# Mutating a nanobody against a bacterial methyltransferase

The starting design is a nanobody that sets all three binding loops against a type 11 methyltransferase from Gammaproteobacteria. Every structure here, and every gain, loss or lack of change, is computed rather than measured.

Target sequence: MKPFSPALRRTLSPTLPLMAALLLTPAFASVAADNSQAVAKAVANVQTLLKAPFHQAELEQDKSRLPVKMVQFLNITPGMTVMDLGAGGGYSTEILSAAVGDKGTVYAQNNHHLEQMASGKIIQQLYSRIEAGKLDNVKAEIWEMDAIPLHNQLDLVFWGNNIHDYYHSIGEQGTLAILKNVYAALKPGATFAVVDHIGTAGNDNAKLHRIQPELIKAVLEKAGFVDAETSDIYHNAADSHELSVFDKQIFGHTDRYFIKVKKP

Starting nanobody: QVKLQESGGGLVQPGGSLRLSCASSVPLIDIFFIGWYRQAPGKQRELVAGILRGGLTTYADSVKGRFTISRDDAKNTVFLQMNSLTTEDTAVYYCNAELDRDVGAPDYWGQGTQVTVSS

The predicted pose of the binder on its target:
């Protein structure tokens, strides 16, 4: 019986399975290792930024914003083209600038209203940050939220702590117009990320500067985004959702919803 | 309608100090930005110092290190501590409130308080 098993040795299949495994295994493992190493490099760039002398005024915001964990959840890699939507004074702009590195680009978007406020001093904080940090990869742009003139160009858009103001002031349809403009600016497969202060149904969330997570998720889905994932890095069980986000008891420590979605 | 009321102006010698107050008729947490502006005779009104709802501050270069803006949310009052005053600081000082970051709204002004630095 065993002498008739020479037929297994004559099938020639051992070389084909081995050749296929060799061709697939090294290439697949190399691609996966390169992506993981790229995220680790973005994280290392942010960690270097967090220790820089000009950044030390931001230490309290670092405790609240968790910039390393944010970059990790968003899978940010060096060389990406990203946008800080509603950048304000540019905290997130600075973090994103470090994460994407000197081969990447950050658009720091603000609207015309913010540009004019306080005789331009609010927008000047962004410009001063760019200069002090030598953030040569940042493009500060004054665009309306629904008129961003980019198409299929962005790897990621980040919108932090701001959607509630639009949702409460211009409603679901006005917010949707912004989200469709963001959708158009993103590459296929690119990420849109939203963070905001959690509000509870039945509260005056507009007054509290909060929003129900369900409303964010619903309007993102209506805009055509898919593959929603959330992170709990901004969860805070001590926040009752009953206080204004600016109340000194909770300021800087609100319970926040963090979601990323994809353009298909 | 927001009403703003300044106080604490007056006559002071060079090198002296004054503390200005701006009382608001509404909670400070309802106001996005509060600024102190000044206007000397024959000059344009300029921002001196400002404070955001979140506590972030800004200063004109000419006053940085000498002036400090602060807020007391329980009293609905913003303060401007002015130290090391010079004759170039002589002006009418105004409090201003801008309610909204994202959409336009009217801003509000106080009546002003005179600061005179003279020997």
């Amino acid at each position: 019986m065993k002498p008739f098993s020479p037929a297994l040795r004559r099938t020639l299949s051992p070389t084909l399975p081995l050749m296929a495994a060799l061709l697939l295994t090294p290439a697949f493992a190399s691609v996966a290792a390169d992506n993981s190493q790229a995220v680790a490099k973005a994280v290392a760039n942010v960690q270097t930024l967090l220790k820089a002398p000009f950044h030390q005024a931001e230490l309290e915001q670092d405790k609240s914003r968790l910039p390393v964990k944010m970059v990790q959840f968003l899978n940010i890699t060096p060389g990406m083209t990203v946008m800080d939507l509603g950048a304000g004074g540019g905290y997130s702009t600075e973090i994103l600038s470090a994460a994407v590195g000197d081969k990447g680009t950050v658009y720091a978007q603000n609207n015309h209203h913010l540009e004019q406020m306080a005789s331009g001093k609010i927008i000047q904080q962004l410009y001063s940050r760019i200069e002090a940090g030598k953030l040569d990869n940042v493009k500060a742009e004054i665009w309306e939220m629904d008129a961003i003139p980019l198409h299929n160009q962005l790897d990621l858009v980040f919108w932090g702590n701001n959607i509630h103001d639009y949702y409460h002031s211009i409603g679901e349809q006005g917010t949707l117009a912004i989200l469709k403009n963001v959708y158009a600016a993103l590459k296929p497969g690119a990420t849109f990320a939203v963070v905001d202060h959690i509000g509870t149904a039945g509260n005056d969330n507009a007054k509290l500067h909060r929003i129900q997570p369900e409303l964010i998720k619903a309007v993102l889905e209506k805009a055509g985004f898919v593959d929603a994932e959330t992170s709990d890095i901004y969860h805070n069980a001590a926040d009752s959702h009953e206080l204004s986000v600016f109340d000194k008891q909770i300021f800087g420590h609100t319970d926040r919803y963090f979601i990323k979605v994809k353009k298909p | 309608q927001v009403k703003l009321q300044e106080s604490g102006g007056g006559l002071v010698q060079p090198g002296g100090s004054l503390r200005l107050s701006c009382a608001s008729s509404v909670p400070l947490i309802d106001i996005f930005f509060i600024g102190w502006y000044r206007q000397a005779p024959g000059k344009q009104r300029e921002l001196v110092a400002g404070i955001l709802r979140g506590g972030l501050t800004t200063y004109a270069d000419s006053v940085k290190g000498r002036f400090t803006i602060s807020r007391d949310d329980a009293k609905n009052t913003v303060f401007l501590q002015m130290n090391s005053l010079t004759t170039e600081d002589t002006a009418v000082y105004y409090c201003n409130a801008e309610l909204d970051r994202d959409v336009g709204a009217p801003d509000y002004w106080g009546q002003g308080t005179q600061v005179t630095v003279s020997s």

Residues are numbered sequentially along each chain, not by an antibody scheme. The nanobody's F32 and F33 (CDR1), L47 (framework), and L52, L56 and T58 (CDR2) cover the target's stretch from L114 to Q125. Its I29 and R53 lie against target F246, and its D30 pairs with target K207. In CDR3, E98, D100, R101 and D102 supply hydrogen bonds. Each mutant is compared with its parent, the best design so far.

1. I29L is favored by the calculation and becomes the parent. Isoleucine rests against target F246, whereas leucine only grazes F246 and H209. Packing also loosens at binder F32 and L56, so the contacts do not explain the gain.

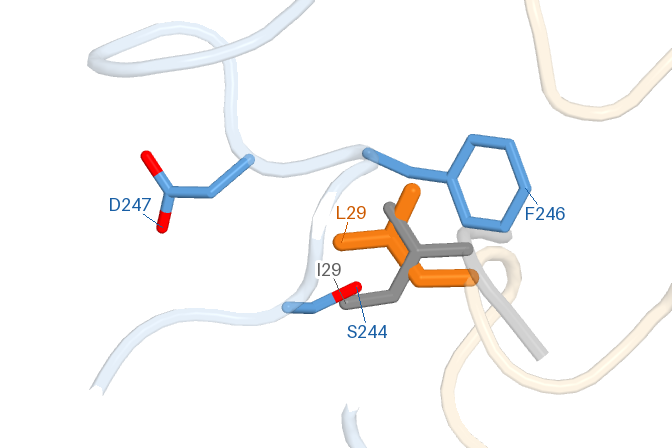
I29L near target S244, F246 and D247, with the old side chain gray, the new one orange and target residues blue. Dashes in these pictures mark polar contacts in a single prediction; the text counts only contacts that most of the models share.

2. F33L+D102G comes out far behind in the prediction, with no reliable placement on the target. In the parent, F33 touches target A118, while D102 hydrogen-bonds to target N111 and N162 and leans on Y166. Glycine removes that side chain and may loosen CDR3, though either mutation could be responsible.

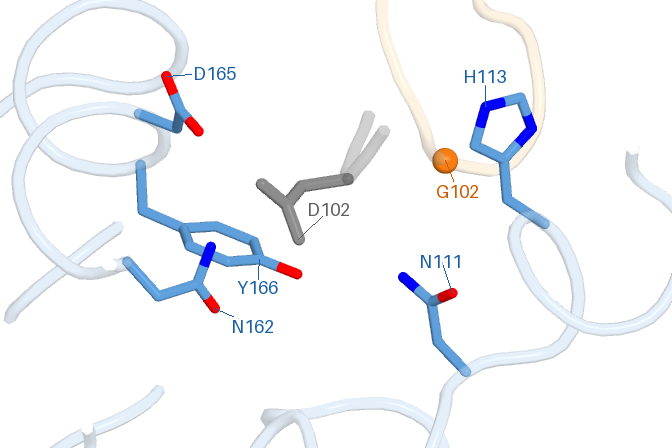
D102G overlaid on the parent's pose, with target N111, N162, D165 and Y166.

3. L52D+R53K is much less likely to bind, by the model, which cannot settle on a complex. Aspartate puts a charge where L52 meets the target's hydrophobic I122, a plausible penalty. Lysine keeps R53's charge but lacks the flat guanidinium group that may suit target F246.

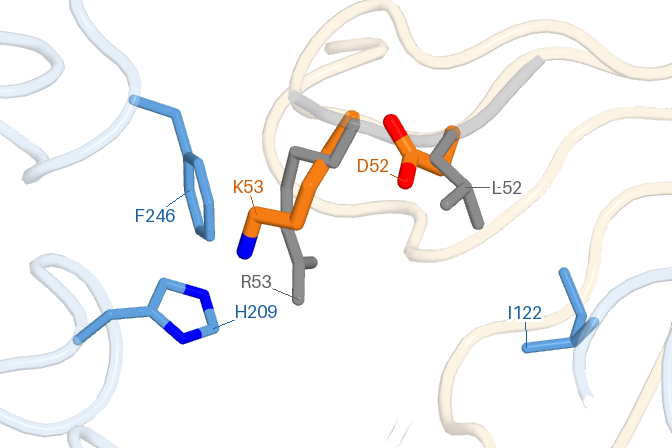
L52D and R53K overlaid on the parent's pose, with target I122, H209 and F246.

4. L56F+G104R is predicted to boost binding, and both mutations carry forward. Two glancing contacts become fuller: F56 lies against target Q125, and R104 against target H113. The larger side chains seem to bridge gaps, even as binder R101 loses its contact with target L114.

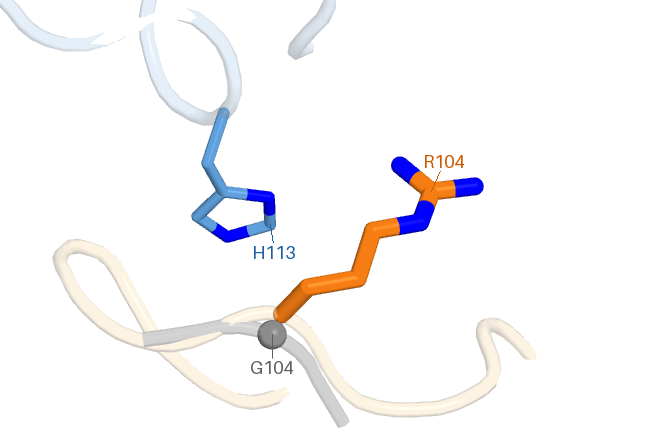
G104R beside target H113.

5. L29I+F33I is strongly disfavored by the calculation, leaving the binding geometry uncertain. Position 29, near target F246, merely regains its starting residue. Suspicion therefore falls more on replacing F33's flat ring with a branched side chain beside target A118, although that change is not tested alone.

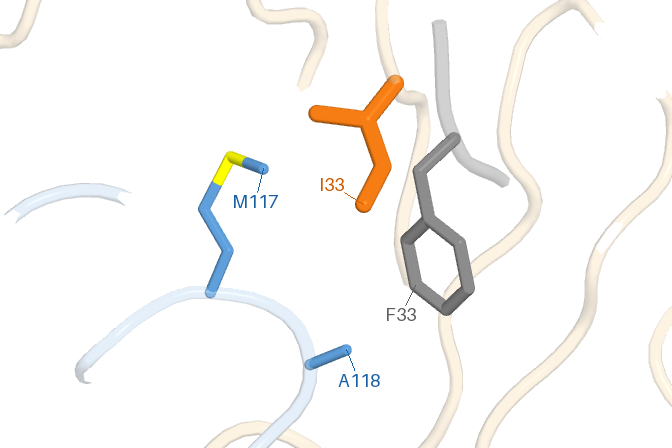
F33I beside target M117 and A118.

6. R101Y+R104N is predicted to diminish binding sharply, and no dependable complex emerges. The parent's R101 hydrogen-bonds to the target's G86 backbone and N162, while its R104 rests on target H113. Replacing both arginines removes reach and positive charge, either of which may matter.

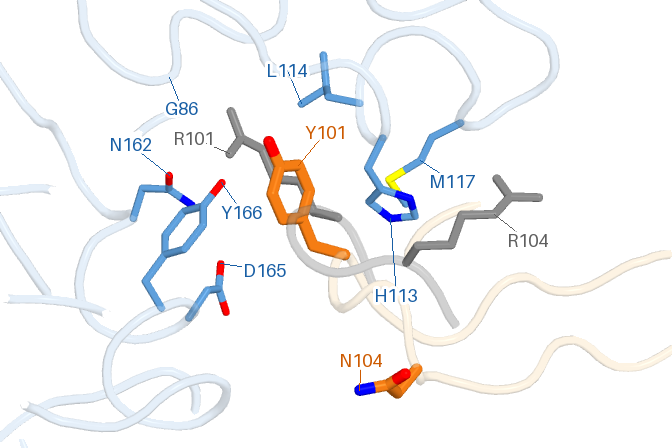
R101Y and R104N with target G86, H113, N162 and their neighbors.

7. F32Y+R53S falls far behind in the prediction, without a convincing fit. Tyrosine adds a hydroxyl to the ring touching target M117, and serine is probably too short to replace R53 against target F246. This pair alone cannot separate the two effects.

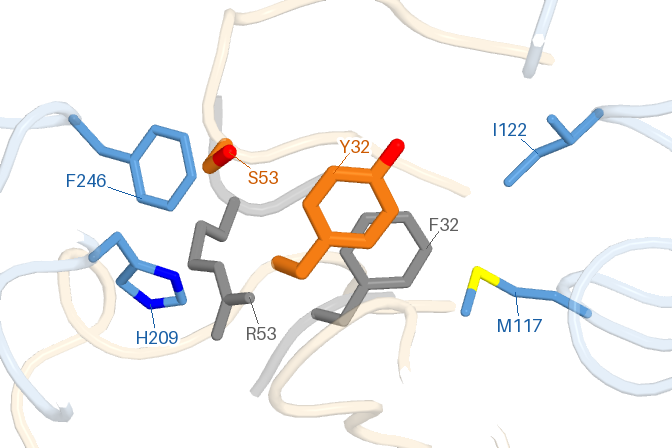
F32Y and R53S with target M117, I122, H209 and F246.

8. T58F+V103L is more likely to bind, by the model, and becomes the parent. Where threonine only brushes target K121, F58 spreads across K121, I122 and Q125. Leucine reaches farther than the loosely engaged valine, nestling against target Y166 and I170 and adding a backbone hydrogen bond to H113. Both mutations plausibly bury more nonpolar surface.

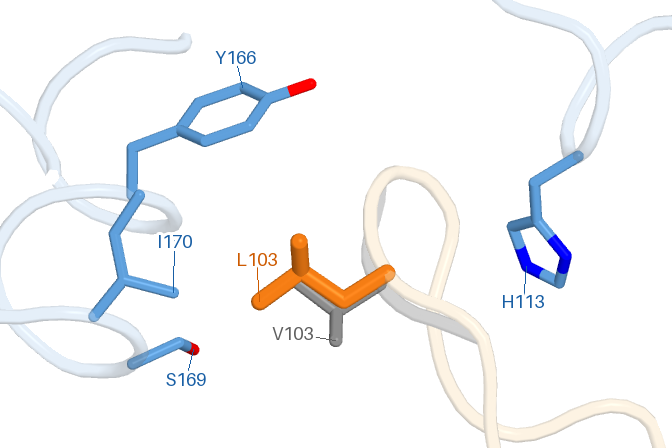
V103L among target H113, Y166, S169 and I170.

9. R53Y+D102Y is heavily disfavored by the calculation. Locally it looks plausible: Y53 keeps target F246 and adds F251, while Y102 contacts target G86, L114, N162 and Y166. However, aspartate's hydrogen bond to N162 disappears, Y102 takes over binder R101's bond to G86, and binder F56 and L103 lose packing. The bulky rings may disturb the surrounding fit.

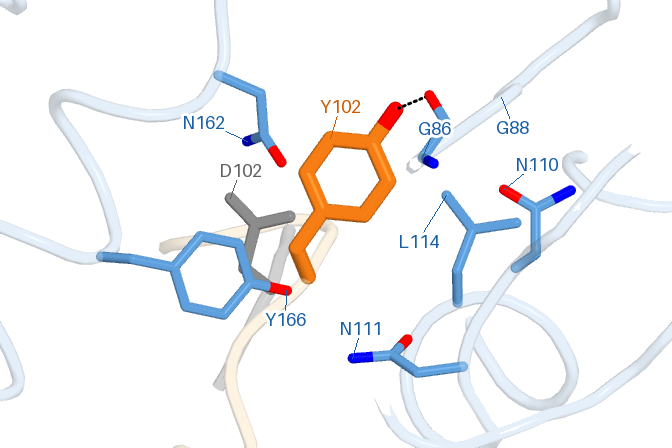
D102Y among target G86, N111, L114, N162 and Y166.

10. D30N comes out about level in the prediction, so the parent stays. Neutral asparagine gives up the salt bridge to target K207 and finds no lasting partner. That charge pair apparently contributes little, as is common for salt bridges exposed to water.

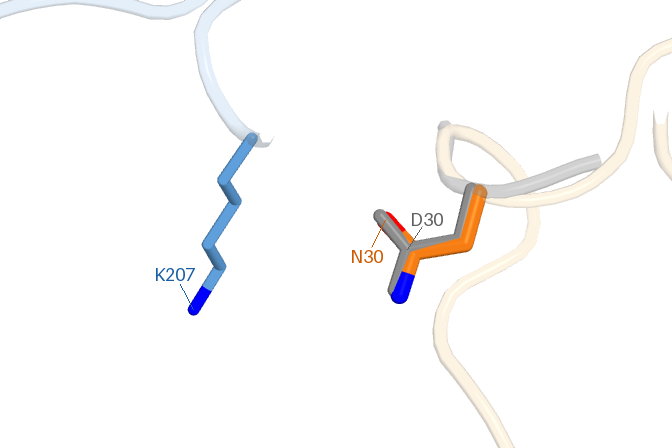
D30N near target K207.

11. F56M+E98G is far less likely to bind, by the model, and cannot be placed with confidence. Methionine swaps the ring against target Q125 for a flexible chain. Glycine removes a side chain that touches target M117 and hydrogen-bonds to the A118 backbone. Either loss could contribute.

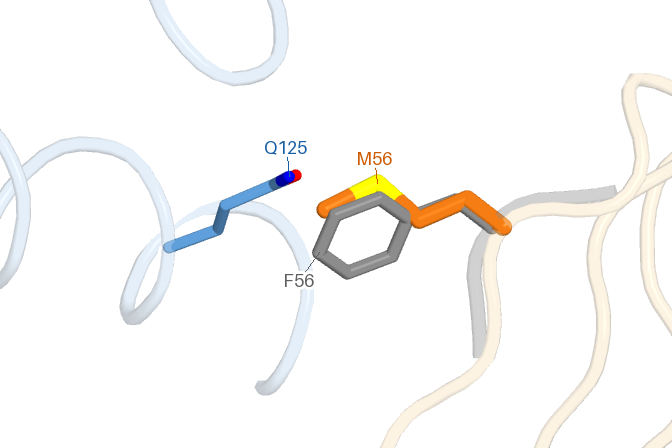
F56M overlaid on the parent's pose, beside target Q125.

12. R53F+F58N is predicted to diminish binding greatly, with no trustworthy arrangement of the two proteins. Small, polar asparagine seems a poor substitute for the ring spanning target K121, I122 and Q125. Replacing R53 beside target F246 again accompanies a steep drop, but again alongside another mutation.

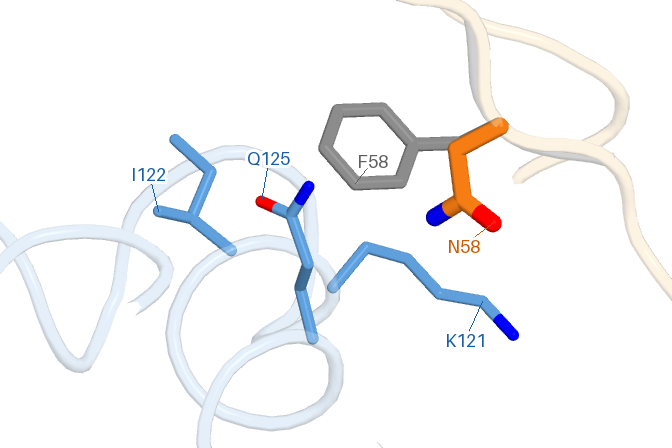
F58N overlaid on the parent's pose, with target K121, I122 and Q125.

13. F32Y+E98D comes out ahead in the prediction, and both mutations are kept. The shorter acid still touches target M117 but hydrogen-bonds to H113 instead of the A118 backbone. Y32 retains target M117 while losing L114 and I122, and binder F33 and F58 gain contacts with target M117 and A118, respectively. The patch may simply seat better. Tyrosine's acceptance here also points toward R53S as the trouble in mutant 7.

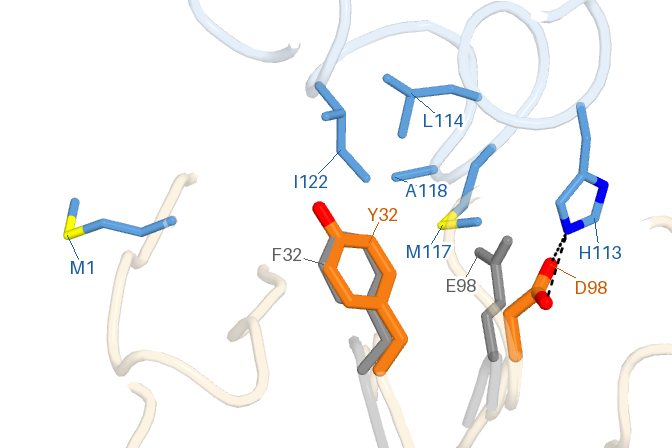
F32Y and E98D with target H113, L114, M117, A118 and I122.

14. Y32F+L103P is strongly disfavored by the calculation. Phenylalanine regains target L114, but proline abandons leucine's contacts with target Y166 and I170 for H113. Neighboring binder D102 also loses its hydrogen bonds to target N111 and N162, suggesting that proline's constrained backbone reshapes the loop.

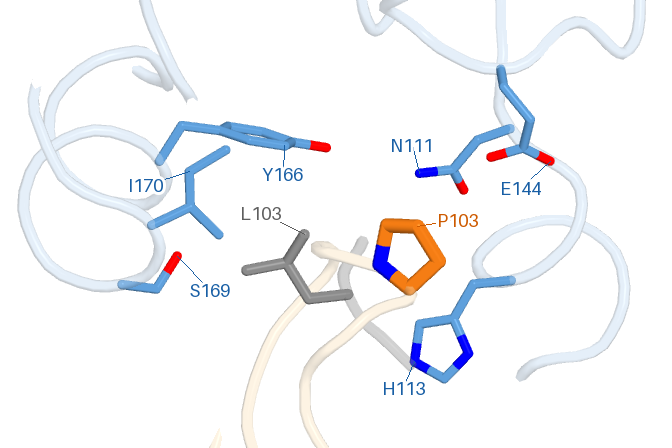
L103P with target N111, H113, Y166 and I170.

The best design is mutant 13, which comes out far ahead of the start in the prediction and has a confidently modelled interface. It carries I29L+F32Y+L56F+T58F+E98D+V103L+G104R.

Final nanobody: QVKLQESGGGLVQPGGSLRLSCASSVPLLDIYFIGWYRQAPGKQRELVAGILRGGFTFYADSVKGRFTISRDDAKNTVFLQMNSLTTEDTAVYYCNADLDRDLRAPDYWGQGTQVTVSS

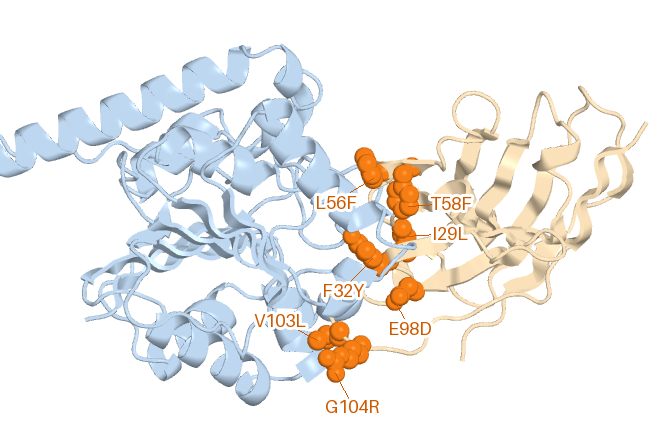
The final complex, with the target pale blue, the nanobody pale orange and side chains that differ from the start as orange spheres.

Against this target, the predictions favor broad aromatic and hydrophobic coverage of its M117 to Q125 stretch: rings at binder positions 32, 33, 56 and 58, supported by leucines at 47 and 52. They also appear to favor arginine at binder position 53 against target F246.

In CDR3, they favor a short acid at 98 for target H113, arginine at 101 for the target's G86 backbone, aspartate at 102 for target N111 and N162, and leucine at 103 for target Y166 and I170. Binder D30's charge seems dispensable, and L29 and R104 are retained without being prominent in the final interface.

The calculations argue against removing the binder's rings at 33, 56 or 58, putting a charge at 52, replacing R53 or R101, or introducing glycine at 98 or 102, a bulky ring at 102, or proline at 103. These warnings all come from paired mutations, so the blame at any single position remains an inference.